# Point mutations in a nanobody against a DUF2383 domain-containing protein

The binder covers a helical surface of its target, a DUF2383 domain-containing protein from Pseudomonadota, where hydrophobic side chains lie among glutamines and charged residues. None of these binders has been made or assayed: all structures and binding effects are computed.

Target sequence: MATTTFKSLTDTTFDSVEGYRQAGEKADSPQLKQALQQRASQREATLRQMNAELERQGDELVTKGTMTGEAHQMWQSISTAFESNDEAAAERVEEGEDYIKGKFEKALNSDQLEAQERAVVQQCYAEICEGERFGDIVEKQYD

Starting nanobody (VHH, 113 residues): EVQLVESGGGVVQPGGSLRLSCVASRIDISTDSMAWYRQTPGNQRDWLATIFSMGILLYADSVKGRFTVSRDNAKNTVYLQMNSLRPEDTALYYCRDYDNDYWGQGTLVTVSS

Here is the predicted structure of the unmutated complex.
């Protein structure tokens, strides 16, 4: 059975995939719509890696929206913000990506992951770091 | 020491084109987010374009459709193709490695008839 920590990271990852997809539909700037859709695709590849580890452990895959409070609400807030204006929403994307990176780092700095789970999380970390860079750049440049 | 060196600037007529290059030495930029900025006297540096290591491209509204950023990782180089140049594009153009916060020294572009 997968650890609670690994399942929580996987749930958070799923929320960001759905958040990016919705943001990509709602953003006004055609350039930002395309970038957000590309982010969704990149994060979905990360999610597939994490789901492959859940499958290997005989656990239930994360394929539907989570009801976890903080991450779910954060990414729904991000997609909703794009209905108002891209600049304000870009700031929230940066916050969302920083939150996810923080969760990954906390997990990697703990003893709460099994060895194979840690290997998968470490492998996914490169895309998580790129996501944080994306959020930071977009937030600063639509500021 | 790590260096980003821009080149390709010069004098060009309105409507003309230039291609700027940014060559990195002593650092591999293939996994870095790279950006172009420009600066006119008395003003802050203006962001123009970013190319992420995974291929996403973003452009400032002022250059969208006229400028194209690209990279050649085999040459450790980032390019800025500037088309349909206007006098307002006259500036010192800088390359930035966002991941490591390095800047080049800049290359001057002058657009005048």
């Amino acid at each position: 059975m997968a650890t609670t920590t690994f399942k929580s990271l996987t749930d958070t990852t799923f929320d960001s995939v759905e958040g990016y997809r919705q943001a990509g539909e709602k953003a006004d700037s055609p350039q930002l719509k395309q970038a957000l859709q590309q982010r969704a695709s990149q994060r979905e590849a990360t999610l597939r890696q994490m789901n492959a580890e859940l499958e290997r452990q005989g656990d239930e895959l994360v394929t539907k929206g989570t009801m976890t409070g903080e991450a779910h609400q954060m990414w729904q807030s991000i997609s909703t913000a794009f209905e108002s204006n891209d600049e304000a929403a870009a700031e929230r994307v940066e916050e969302g990506e920083d939150y996810i990176k923080g969760k990954f780092e906390k997990a990697l700095n703990s003893d709460q992951l099994e060895a194979q789970e840690r290997a998968v999380v470490q492998q996914c970390y490169a895309e998580i770091c790129e996501g944080e860079r994306f959020g930071d750049i977009v937030e600063k440049q639509y500021d | 020491e790590v260096q980003l060196v821009e080149s390709g600037g010069g004098v060009v007529q309105p409507g003309g084109s230039l291609r700027l290059s940014c060559v990195a030495s002593r650092i591999d930029i293939s996994t870095d987010s790279m950006a172009w900025y420009r600066q006119t006297p008395g003003n802050q540096r203006d962001w123009l374009a970013t190319i992420f290591s995974m291929g996403i491209l973003l452009y400032a509204d002022s250059v969208k459709g006229r400028f194209t950023v690209s990279r050649d990782n085999a040459k450790n180089t980032v390019y800025l193709q500037m088309n349909s140049l206007r006098p307002e594009d006259t500036a010192l153009y800088y390359c930035r490695d966002y991941d490591n916060d390095y800047w080049g020294q800049g290359t001057l572009v002058t657009v005048s008839s």

Numbering runs sequentially along each chain and follows no antibody scheme. In the starting model, the binder's CDR2 loop extends from target Q31 across F134 to E130. CDR3 meets target R133, D136 and I137, while framework residues W47 and K64 rest against target Q141 and Q31, respectively. Each variant adds one mutation to the baseline, the best design so far, and is compared with it.

## F52L

The F52L variant is predicted to bind more weakly than the baseline. In CDR2, the F52 ring lies against target E130, F134 and I137. With leucine, the binder cannot be placed reliably, so its new contacts are unknown. The smaller side chain may cover this largely hydrophobic patch less well.

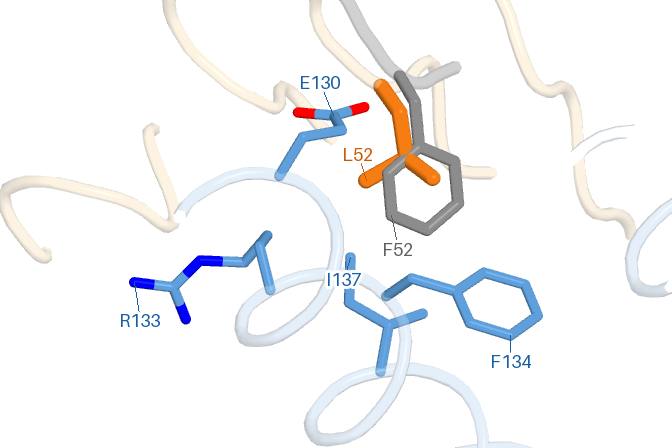
F52L beside target E130, R133, F134 and I137, with the old side chain gray, the new one orange and target residues blue. Each close-up shows one of several predicted models, with close polar atoms joined by dashes; the discussion ignores those that don't recur across predictions.

## L58K

The L58K form is expected to grip the target far less tightly. L58 of CDR2 rests against target Q31, whereas the lysine variant yields no dependable model of the complex. A plausible cost is the partial burial of a charge near hydrophobic target residues such as L32 and V138.

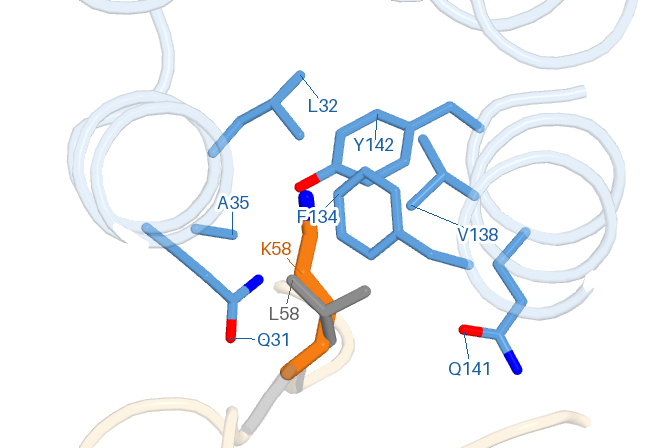
L58K, overlaid on the earlier design's pose, with target Q31, L32, A35, F134, V138, Q141 and Y142.

## S53K

Introduced into the baseline, S53K greatly loosens predicted binding. S53 of CDR2 hydrogen-bonds to target E130 through both its backbone and its hydroxyl. Lysine could in principle pair with that glutamate, but the variant's placement is uncertain. The short-range geometry of serine seems to matter more than a complementary charge.

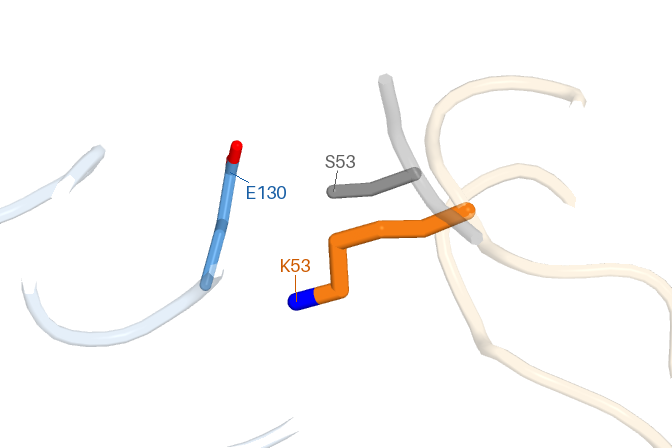
S53K beside target E130.

## S33Q

For S33Q, the prediction is essentially no change in binding. S33 of CDR1 only grazes target E130 and R133, while the longer glutamine reaches target I137. The added contact brings no evident benefit, and the starting design remains the baseline.

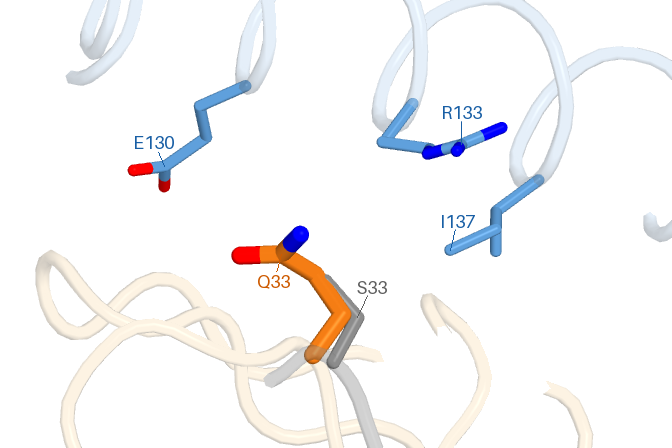
S33Q with target E130, R133 and I137.

## L57I

The L57I variant is predicted to bind the target better. Both leucine and isoleucine at this CDR2 position merely brush target Q31, so the contacts do not explain the gain. A β-branched residue might favor the extended backbone that presents its neighbors to the target. L57I enters the baseline.

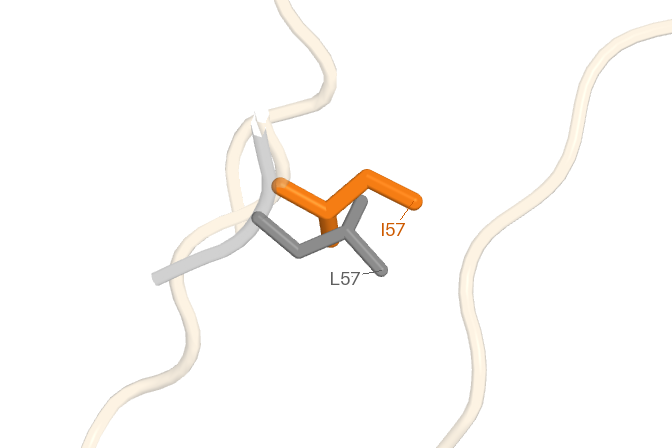
L57I, with no target residue near enough to be drawn.

## S33A

Against the L57I baseline, the S33A variant is computed to bind more tightly. In that baseline, S33 of CDR1 hydrogen-bonds to target E130. Alanine gives up this bond and lightly touches target R133 and I137, while binder T31 gains a backbone hydrogen bond to target R133. Since glutamine offers no benefit here, a small nonpolar residue may help CDR1 settle against the helix. S33A is carried forward with L57I.

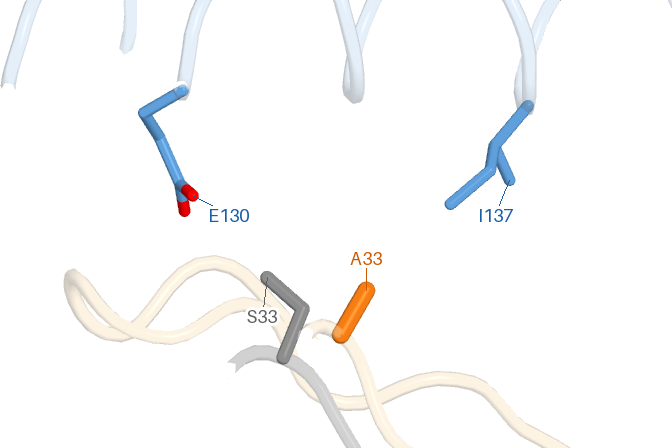
S33A with target E130 and I137.

## M54F

The M54F form has a much weaker predicted grip on the target. M54 of CDR2 fits against target A126, E127 and E130, and forms backbone hydrogen bonds with target Q42 and E130. No reliable binding arrangement emerges with phenylalanine. A rigid ring probably cannot follow the surface as flexible methionine does.

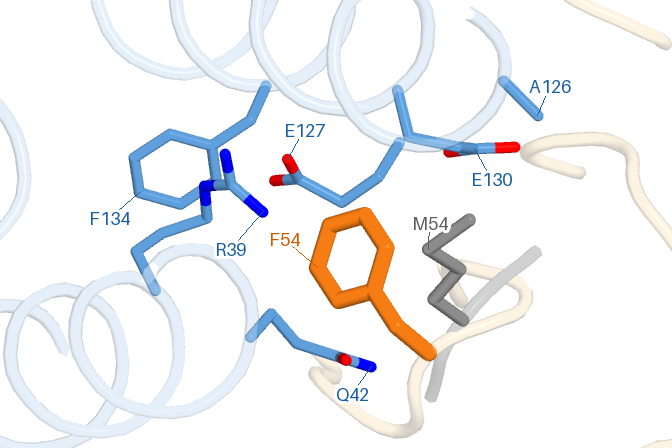
M54F among target R39, Q42, A126, E127, E130 and F134.

## L58I

Built into the baseline, L58I loosens modelled binding. Either side chain at this CDR2 position contacts target Q31, so no lost partner accounts for the result. Taken with L58K, it suggests that the site is sensitive to shape as well as polarity. The same exchange thus has opposite predicted effects at adjacent binder positions 57 and 58.

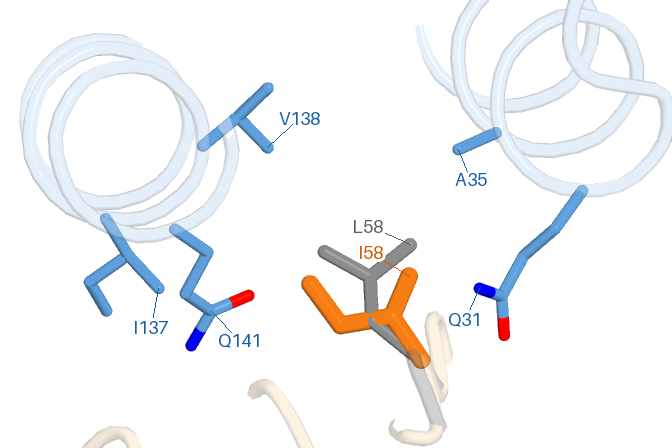
L58I with target Q31, A35, I137, V138 and Q141.

## Y98R

For Y98R, the prediction is sharply reduced binding. Y98 of CDR3 hydrogen-bonds to target D136 and leans on target I137. Arginine keeps the I137 contact and forms a salt bridge with D136, but it also brings its positive charge close to target K140. Binder T31 loses its backbone hydrogen bond to target R133 as well. Repulsion from K140 may outweigh the new salt bridge, which would look favorable if viewed alone.

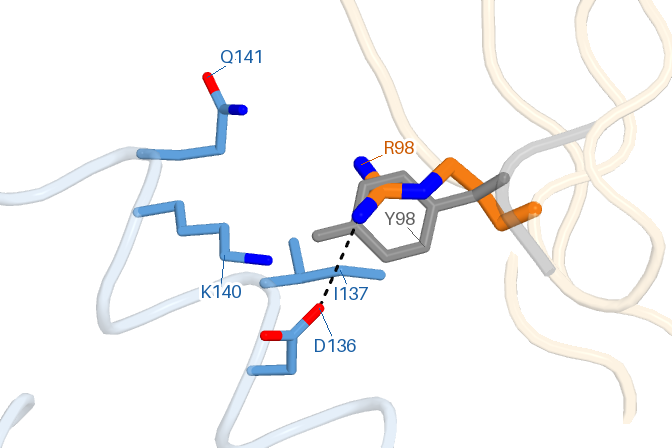
Y98R with target D136, I137, K140 and Q141.

## I56N

The I56N variant is expected to bind the target far worse. I56 of CDR2 nestles among target Q38, R39, Q42 and F134, and the asparagine variant has no well-defined position on the target. Although most of these partners have polar tips, their carbon stems and the phenylalanine ring probably form a nonpolar seat that suits an amide poorly.

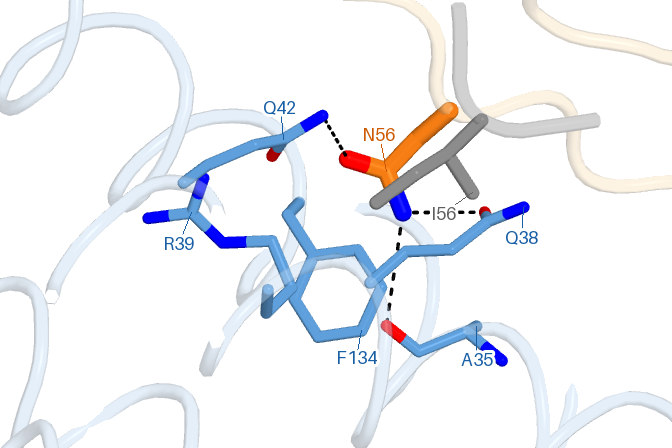
I56N among target A35, Q38, R39, Q42 and F134.

## I56T

Relative to the baseline, the I56T variant is predicted to bind much more weakly. Threonine touches target A35 and hydrogen-bonds to target Q38 and Q42, but lacks the packing of isoleucine against target R39 and F134. Both polar replacements point to the same inference: this position needs hydrophobic bulk, and hydrogen bonds to groups that water can already satisfy are poor compensation.

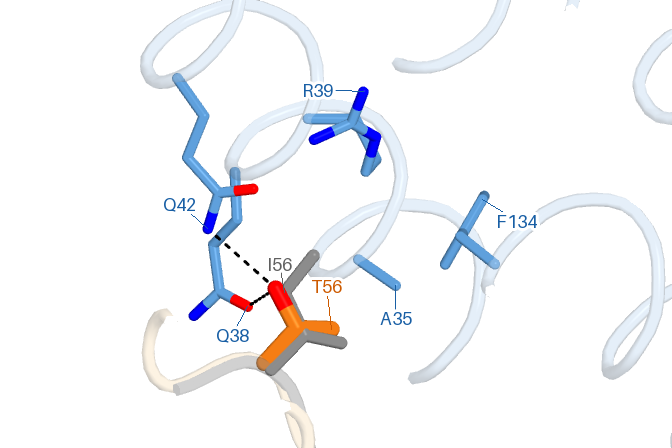
I56T among target A35, Q38, R39, Q42 and F134.

## S53P

The S53P form is computed to hold the target far less tightly. Proline still touches target E130, but the hydrogen bonds made by serine are gone. It has neither a hydroxyl nor a backbone NH to donate, and it may also constrain CDR2. Together with S53K, this suggests that the glutamate is best met by a compact hydrogen-bond donor.

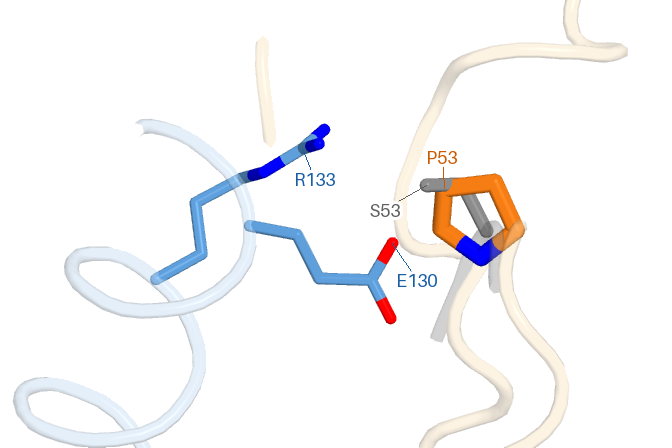
S53P with target E130 and R133.

## Y59Q

Placed in the baseline, Y59Q weakens predicted binding. The backbone hydrogen bond from this CDR2 position to target Q31 persists, and binder I56 gains contact with target A35. These contacts leave the loss unexplained, although the tyrosine ring may support the nanobody's own structure.

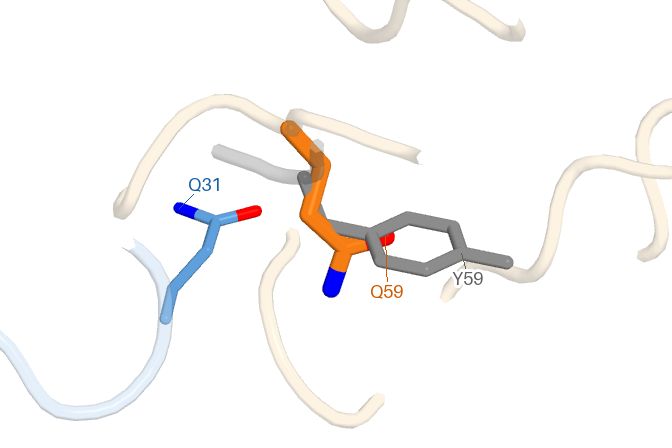
Y59Q beside target Q31.

## Y98E

For Y98E, the prediction is enhanced binding. Glutamate keeps the CDR3 contact with target I137 but gives up the hydrogen bond to target D136. Elsewhere, binder K64 comes to rest on target Q31, and binder T31 loses its backbone hydrogen bond to target R133.

Y98R loses that same T31 bond, so its loss cannot explain the opposite outcomes. Charge is a likelier cause: target K140 and R133 may make the region more welcoming to an acid than a base, despite target D136. This remains an inference, as the glutamate forms no modelled salt bridge. Y98E joins L57I and S33A in the baseline.

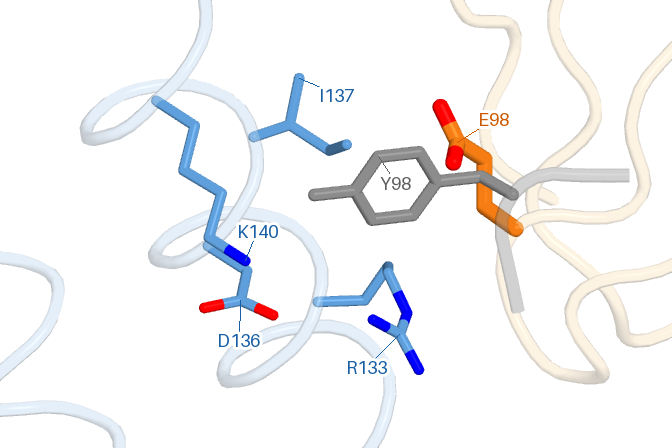
Y98E with target R133, D136, I137 and K140.

## T50S

The T50S variant is predicted to bind the target less well. Threonine and serine at this CDR2 position both contact target I137. Serine lacks a methyl group, however, and probably fits less snugly against that hydrophobic side chain.

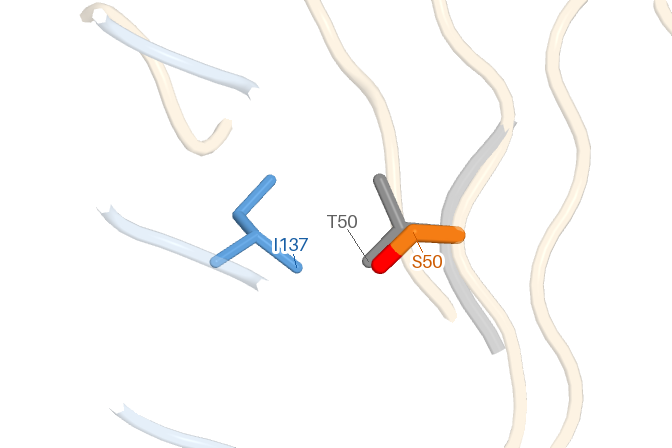
T50S beside target I137.

## G55Q

Compared with the baseline, the G55Q variant has far weaker computed binding. Glycine and glutamine alike only skim target Q38, so direct contacts offer no explanation. Glycine permits backbone angles that are costly for other residues, and the CDR2 turn may need them to position binder M54 and I56.

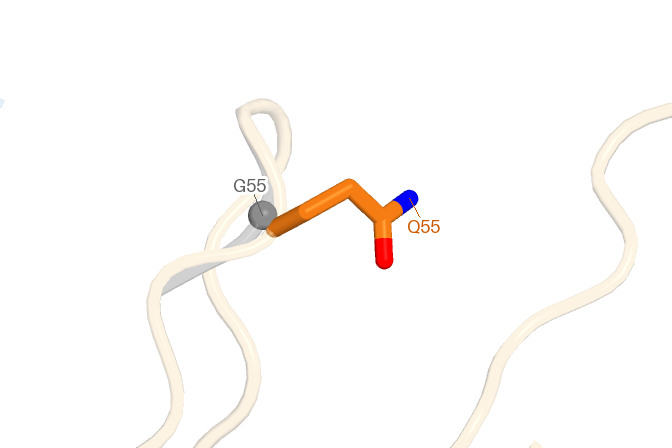
G55Q, with no target residue within drawing range.

## M54F in the S33A/L57I/Y98E background

The M54F form of this baseline is again predicted to grip the target far less tightly. Methionine still lies against target A126, E127 and E130, with backbone hydrogen bonds to target Q42 and E130, while phenylalanine again leaves the complex unresolved. The recurrence suggests a local problem of fit in CDR2 that Y98E does not relieve.

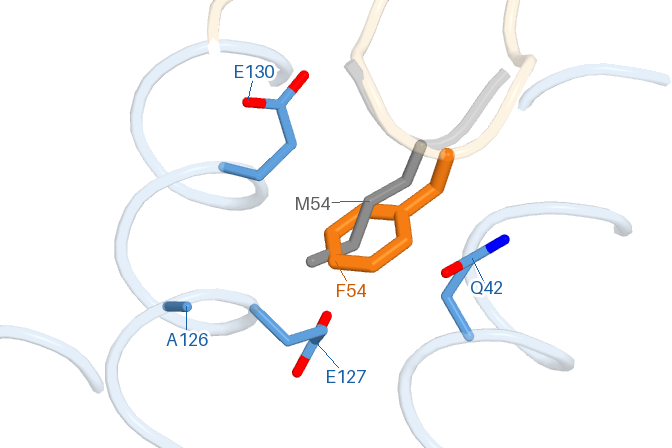
M54F with target Q42, A126, E127 and E130.

## S33A/L57I/Y98E

The best design overall is S33A/L57I/Y98E. It is predicted to bind far better than the starting nanobody, although its interface is modelled with only moderate confidence.

Final sequence: EVQLVESGGGVVQPGGSLRLSCVASRIDISTDAMAWYRQTPGNQRDWLATIFSMGIILYADSVKGRFTVSRDNAKNTVYLQMNSLRPEDTALYYCRDEDNDYWGQGTLVTVSS

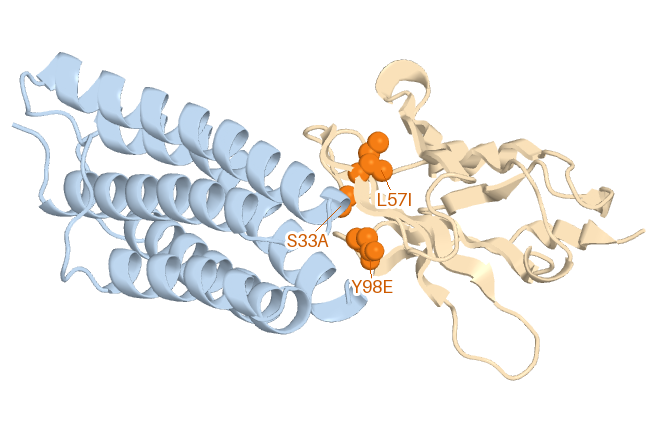
The whole final complex, with the target pale blue, the binder pale orange and the S33A/L57I/Y98E side chains as orange spheres.

## What the target asks of a binder

The predictions favor an interface carried by CDR2. Binder F52 supplies an aromatic ring against target F134 and I137, with binder T50 also meeting I137. Binder S53 provides a small hydrogen-bond donor for target E130, binder M54 a flexible chain along target A126 and E127, and binder I56 hydrophobic bulk between target Q38, R39 and F134. Within this loop, G55, L58 and Y59 are each preferred to the replacements tried. Binder D99 forms a salt bridge with target R133, and framework W47 and K64 add contacts, but these positions are untested.

The predicted gains lie around that core, with alanine at binder position 33, isoleucine at 57 and glutamate at 98. The predictions disfavor a smaller side chain at binder position 50 or 52, lysine or proline at 53, a rigid ring at 54, loss of glycine at 55, polar residues at 56, and positive charge at 58 or 98. A new hydrogen bond or salt bridge appears to be a poor trade when it costs hydrophobic packing or brings like charges together.